# Side-chain preferences at the interface of a TolA minibinder

The covered surface of the cell envelope biogenesis protein TolA was largely helical, with small nonpolar patches of alanine and proline set among charged side chains. A 91-residue minibinder lay across it, making contact mainly through its first and third helices. All structures and binding outcomes described here came from computational prediction, and none was measured.

Target sequence: MNFIKPTLATALLGLSALTFGAHAQSIMTPKEIDAQYNSDQKRCDALKGNDKDVCQTQAKATRDNAKADAKQAKEQAESRHDATKEKRDNDYKVAKEKCDVMSGNAKDACMADAKTRYGK

Starting binder: PTLAGNLADIEIEFAITVDEVEEAAESASESTAAEVEAIIDELTAIHEEKAEEVIDIIENRPDLEFKGYGLIFQMADTVEEKADEARALLN

Modelled complex:
Amino acid sequence: MNFIKPTLATALLGLSALTFGAHAQSIMTPKEIDAQYNSDQKRCDALKGNDKDVCQTQAKATRDNAKADAKQAKEQAESRHDATKEKRDNDYKVAKEKCDVMSGNAKDACMADAKTRYGK
Amino acid sequence: PTLAGNLADIEIEFAITVDEVEEAAESASESTAAEVEAIIDELTAIHEEKAEEVIDIIENRPDLEFKGYGLIFQMADTVEEKADEARALLN
């Protein structure tokens, strides 16, 4: 993605990831995780017996742990977006209710302002 | 939370979701994989366009911050809608 279609959004998202990035850059995508796993398994092929078994078990554990971390990161991002949307929807409802003490053009202007402020 | 923080969060959601869908499509027929690729290309184009708009708001139009949040919510909806569309082809 980043290498194939670089844009201003990609460059600034990279900067935003640096601001968030110590946390976000500990998170690998599934494709990156599987590539690392394949590399680790190839290194295990040079070992024998129990050393190989330990190497392979560690590679599997590293992969599975990283996938759990990626799933958690995705779920946390989704939850934060959902919560933000819900809070803004609730604030919009309050803003609309405040318009009810008005009438005519004043109420219409109040309602239009609330829609603009909350992206409705 | 800031608008920049929400943008960073949606980028995480987008990147991981796209990789998950692409990985699932690796076992699909060539024609199904091509359909999934087209959906992901469309999602990516929409996502990048809206991300650029949010970045422009952050940098040049802080008076439009509430519209920036609207764009973020549209981006999140688009990720889920396109991912669901692709997953339906893979079932």
């Amino acid at each position: 993605m980043n290498f194939i279609k670089p844009t201003l959004a990609t460059a600034l998202l990279g900067l935003s990831a640096l601001t968030f990035g110590a946390h976000a850059q500990s998170i690998m995508t599934p494709k990156e995780i599987d590539a690392q796993y394949n590399s680790d398994q190839k290194r295990c092929d040079a070992l024998k017996g129990n050393d190989k078994d330990v190497c392979q078990t560690q590679a599997k554990a590293t992969r599975d742990n990283a996938k759990a971390d990626a799933k958690q990161a995705k779920e946390q991002a989704e939850s934060r977006h959902d919560a933000t949307k819900e809070k803004r929807d609730n604030d919009y409802k309050v803003a609309k209710e405040k318009c009810d003490v008005m009438s005519g053009n004043a109420k219409d202007a109040c309602m239009a302002d609330a829609k603009t402020r909350y992206g409705k | 939370p800031t608008l920049a923080g929400n943008l960073a969060d949606i980028e995480i959601e987008f990147a991981i979701t796209v990789d998950e869908v692409e990985e699932a499509a690796e076992s699909a027929s060539e024609s199904t994989a091509a359909e999934v690729e087209a959906i992901i290309d469309e999602l990516t184009a929409i996502h990048e366009e809206k991300a650029e708009e949010v970045i422009d708001i952050i940098e040049n139009r802080p008076d439009l911050e509430f519209k920036g949040y609207g764009l973020i919510f549209q981006m999140a909806d688009t990720v889920e809608e396109k991912a669901d569309e692709a997953r339906a082809l893979l079932n």

Each candidate carried one swap and was compared with the baseline, the best design up to that point.

## The amino terminus and the face of helix 1

P1Q was predicted to impair binding. In the binder's opening loop, proline had only grazed target T84, and with glutamine the complex could not be modelled reliably. So marginal a contact did not explain the result, and proline stayed.

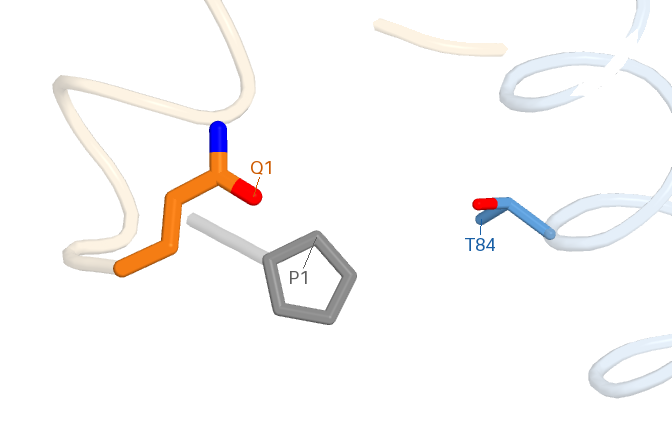
P1Q is overlaid on the earlier pose near target T84, with the old side chain gray, the new one orange and the target blue. In every panel, a dashed line is a polar contact in that particular model; a bond that most other predictions lack is treated as absent in the text.

With E13V, predicted affinity increased greatly. The glutamate, midway along helix 1, had rested against target E78, placing like charges together. Valine packed against both A77 and E78, and in the shifted pose binder I12 also reached target A77. Relief of repulsion and a better nonpolar fit probably both contributed. This candidate became the baseline.

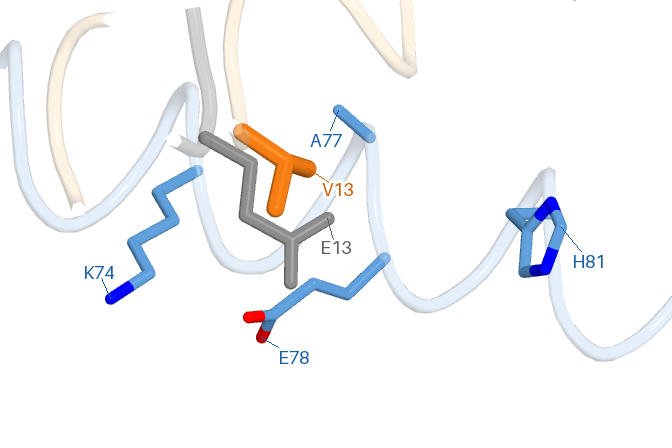
E13V is shown with target K74, A77, E78 and H81.

E23L, farther along the same helix, was expected to enhance affinity. Glutamate had sat close to another acid, target D34, whereas leucine lay against target P30 and K31, whose hydrocarbon portions plausibly suited it. The pose moved, adding contacts from binder D19 to target K31 and from binder F66 to target R88, while binder A8 left target F20. The swap was carried forward.

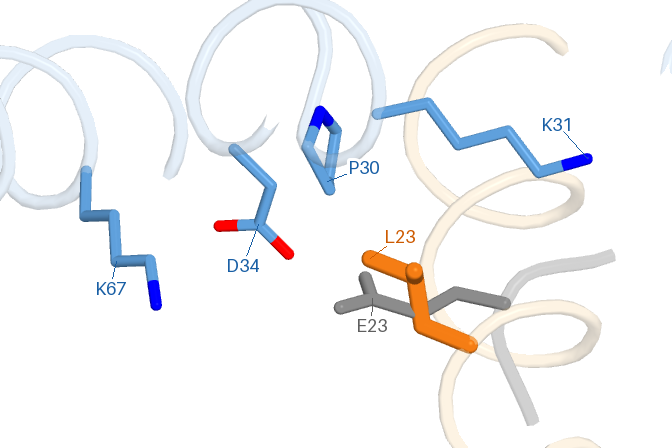
E23L appears beside target P30, K31, D34 and K67.

Computed binding went down sharply with P1E. Proline's glancing contact with target T84 gave way to a complex with no dependable arrangement, which left the cause unclear. The baseline remained E13V/E23L.

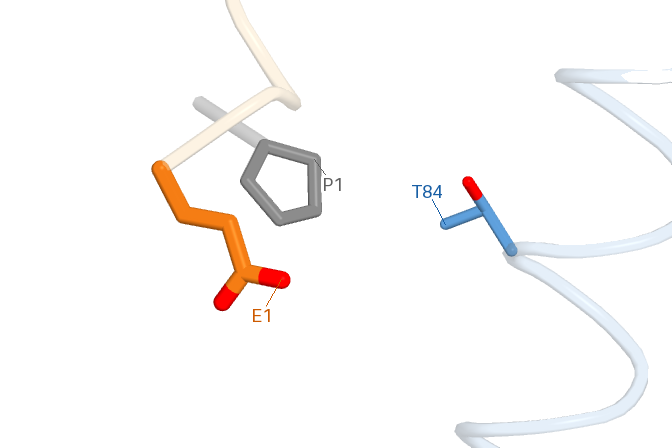
P1E is shown near target T84.

## Helices 1 and 3 against the target's charged surface

D77P was predicted to impair binding severely and was dropped. The binder's aspartate had scarcely met target K85, and the variant could not be placed with confidence. Proline lacks the backbone amide hydrogen that helical hydrogen bonding requires, so disruption of helix 3 was a likelier cause than the lost contact.

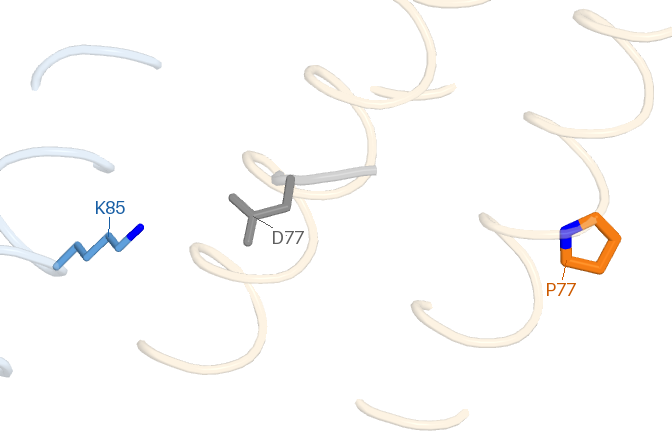
D77P is overlaid on the earlier pose beside target K85.

For D19Y, predicted affinity was lower. The aspartate in helix 1 had packed against target T29, P30 and K31, forming hydrogen bonds to T29 and the K31 backbone. Tyrosine retained only the P30 contact. As the pose shifted, binder E22 lost its salt bridge to K31, and binder L23 separated from P30 and K31. The ring seemed too bulky for this site and was not kept.

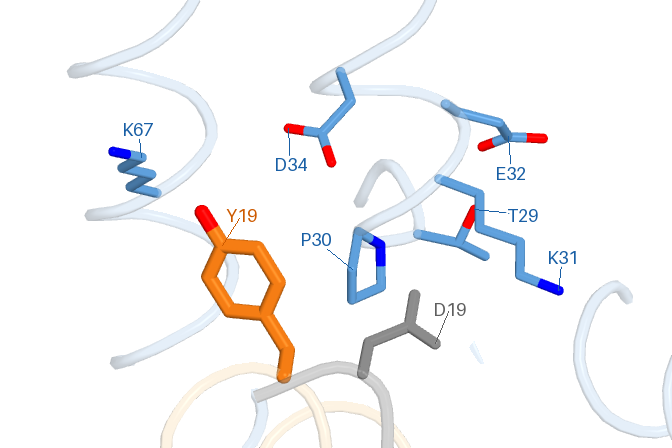
D19Y is shown with target T29, P30, K31 and their neighbors.

V13R was expected to reduce affinity greatly. Valine had fitted against target A77 and E78, but arginine yielded no trustworthy pose. Although a positive charge might have paired with E78, the results for glutamate, valine and arginine together suggested a preference for a compact nonpolar residue over a long one of either charge. Valine stayed.

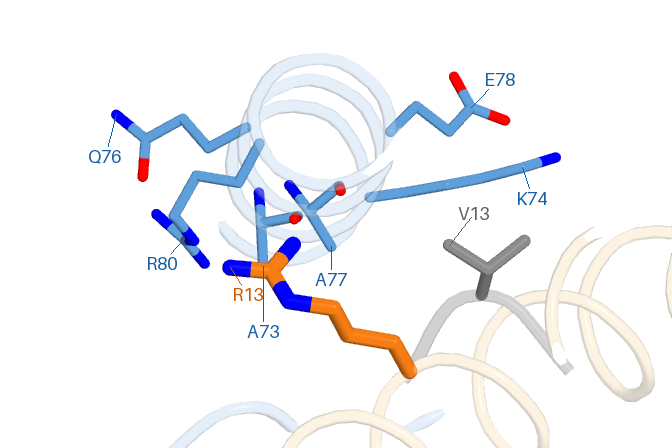
V13R is overlaid on the earlier pose near target K74, A77, E78 and R80.

Computed binding went up with D19S. Serine preserved the packing against target T29 and P30 and the hydrogen bond to the K31 backbone, while giving up the bond to T29 and the packing against K31. The contacts alone did not explain the gain, though a small, neutral polar group may have been easier to accommodate than a carboxylate or a ring. The baseline became E13V/D19S/E23L.

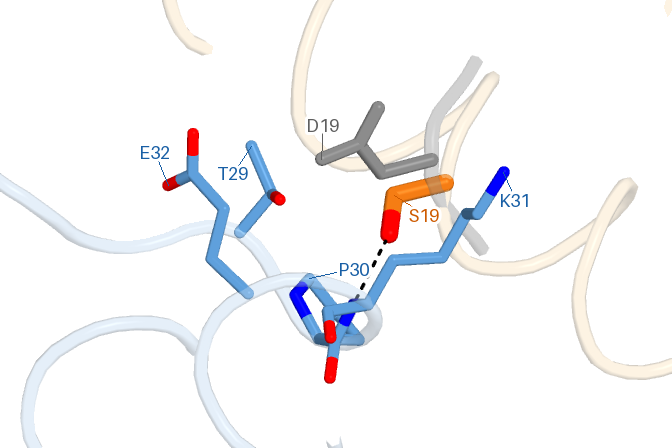
D19S appears with target T29, P30, K31 and E32.

## Around target R80 to R88

On this baseline, P1Q left predicted affinity essentially unchanged. Proline had no persistent contact here, and glutamine reached target R80 without evident benefit, so it was not adopted. The contrast with the earlier P1Q candidate indicated that a swap's effect could depend on the rest of the binder.

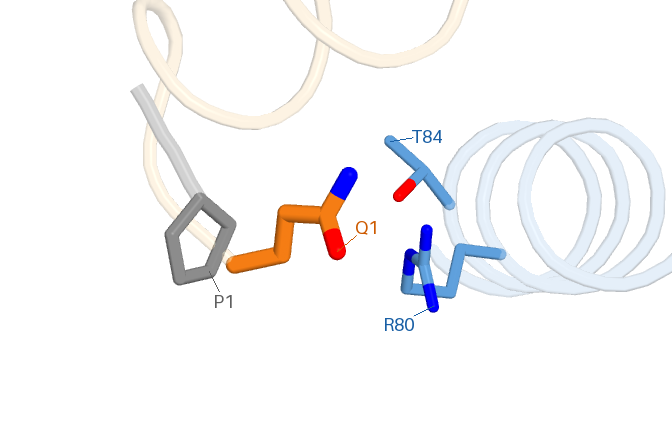
P1Q is shown with target R80 and T84.

Computed binding held about level with F73D. The ring on helix 3 had covered target H81, T84, K85 and R88. Aspartate still touched K85, and it formed a hydrogen bond to H81 and a salt bridge to R88. The pose shifted so that binder F66 met target Y118, binder N6 and Y69 lost their packing against T84, and binder A76 left H81. Polar gains apparently offset the lost packing, and phenylalanine was retained.

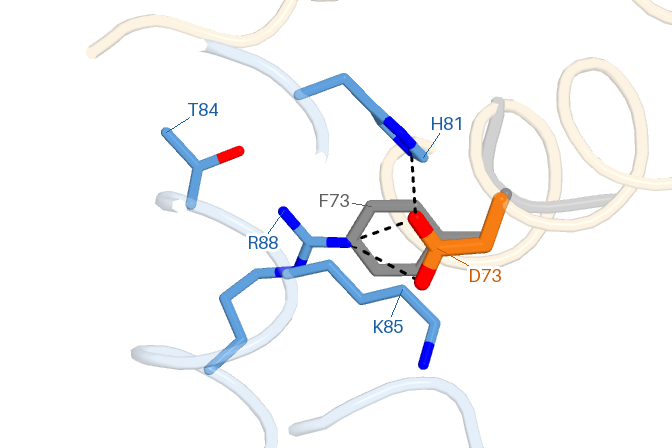
F73D is shown among target H81, T84, K85 and R88.

## The center of the interface and its margins

With L7F, predicted affinity decreased steeply. This helix 1 leucine had made no lasting contact with the target, yet the variant had no reliable bound arrangement. The larger ring may have disturbed the binder's own packing, although the contacts could not establish this. The swap was discarded.

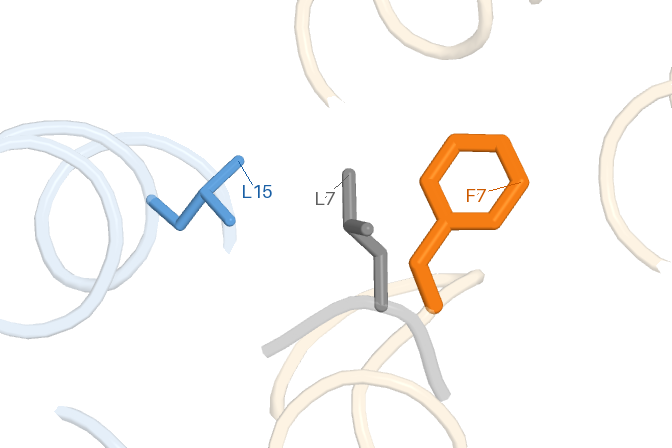
L7F is overlaid on the earlier pose near target L15.

A51R made no appreciable difference to predicted affinity. The pose moved, but neither alanine nor arginine at this helix 2 position engaged the target consistently, and the baseline stood.

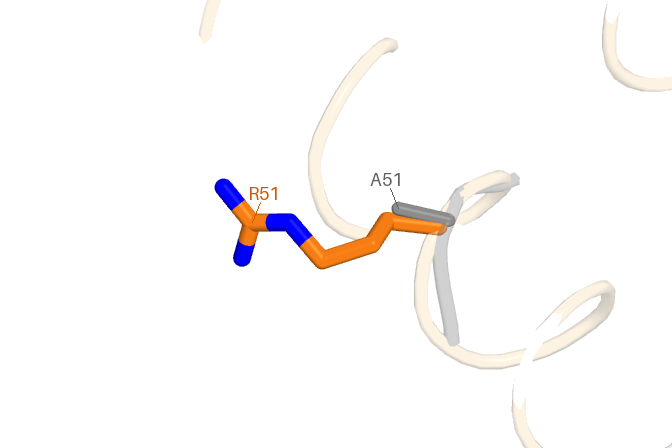
A51R is shown with no target residue near enough to draw.

I16W was predicted to impair binding substantially. Like isoleucine, tryptophan sat among target P30, A70 and K74, but the pose changed at the expense of its helix 1 neighbors. Binder I12 lost target A73, binder V13 lost target A77, and binder T17 lost its hydrogen bond to K74. The indole probably wedged the helix away from the surface, and isoleucine was kept.

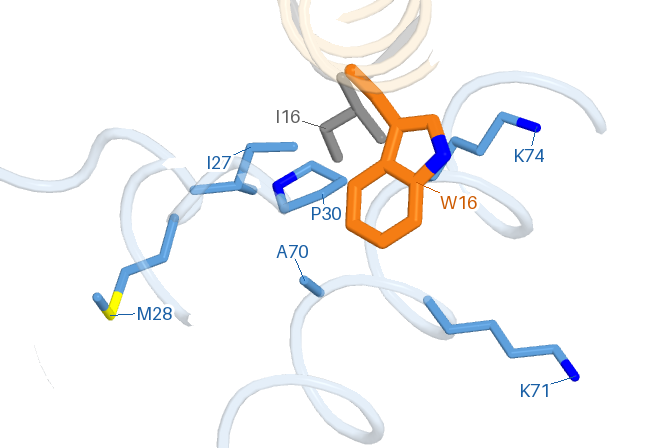
I16W appears among target residues including I27, P30, A70 and K74.

Predicted affinity was about the same after T44V. Replacing a hydroxyl with a methyl group on helix 2 presumably mattered little because neither residue stayed in contact with the target. Threonine remained.

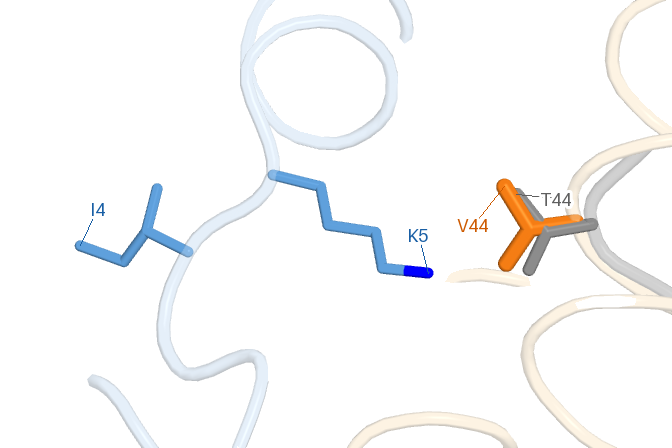
T44V is shown with target I4 and K5.

## The two ends of the binding face

F66G was predicted to improve binding. The phenylalanine in helix 3 had leaned on target R117, whereas glycine only skimmed R88 and the stretch from T116 to G119. No new interaction accounted for the gain, although removing the ring may have eased crowding near the target's carboxyl terminus. The swap joined the baseline.

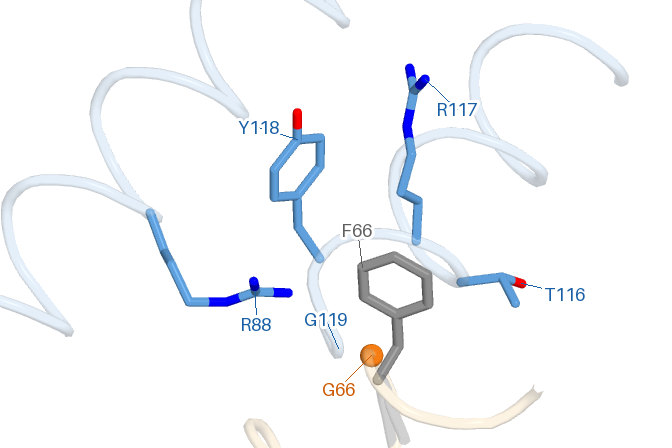
F66G is shown with target R88, T116, R117, Y118 and G119.

Computed binding went down with L23F. Leucine had rested on target P30 and K31, while phenylalanine lay against K31 and the acidic D34. Binder S19 gained a hydrogen bond to target T29, but binder E11 lost contact with target L12. Trading a proline ring for a carboxylate likely gave the nonpolar side chain a poorer partner, and leucine stayed.

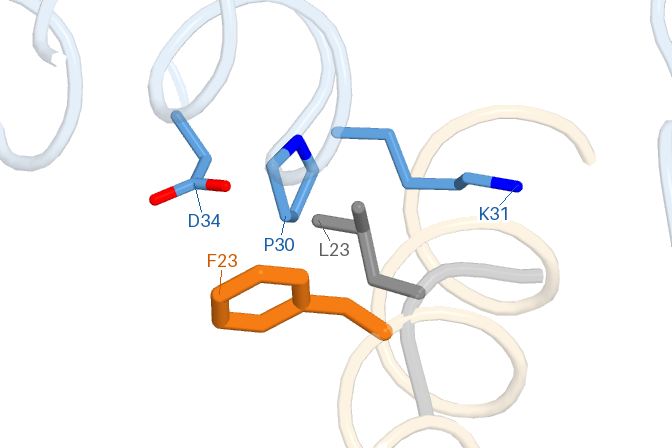
L23F appears beside target P30, K31 and D34.

## The interface as a whole

The best design was E13V/D19S/E23L/F66G, with a confidently modelled interface and far higher predicted affinity than the starting binder.

Final binder: PTLAGNLADIEIVFAITVSEVELAAESASESTAAEVEAIIDELTAIHEEKAEEVIDIIENRPDLEGKGYGLIFQMADTVEEKADEARALLN

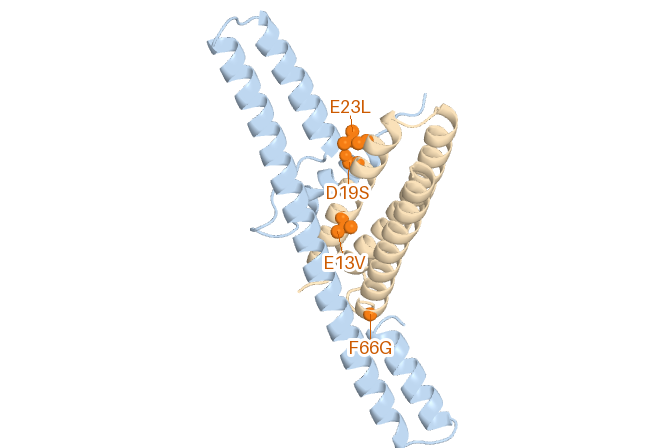
The final complex is shown with the target pale blue, the binder pale orange and the E13V/D19S/E23L/F66G positions as orange spheres.

The predictions favored an interface carried by helix 1, with aliphatic side chains of moderate size: valine at binder position 13 against target A77 and E78, isoleucine at 16 among P30, A70 and K74, and leucine at 23 on P30 and K31. Position 19 did best with a small polar residue bonded to the target's K31 backbone. Salt bridges from binder D9, E20 and E22 to target R80, K74 and K31, respectively, bordered this strip, although no swap tested them directly. On helix 3, position 73 accepted either aromatic packing or an acid paired with target R88, and position 66 favored glycine over phenylalanine.

The predictions disfavored acids facing target E78 or D34, arginine at binder position 13, aromatic bulk at 7, 16, 19 or 23, and proline at 77 within helix 3. Replacing the binder's first proline was neutral at best, and the two helix 2 swaps, which lacked a steady target partner, offered no computed advantage.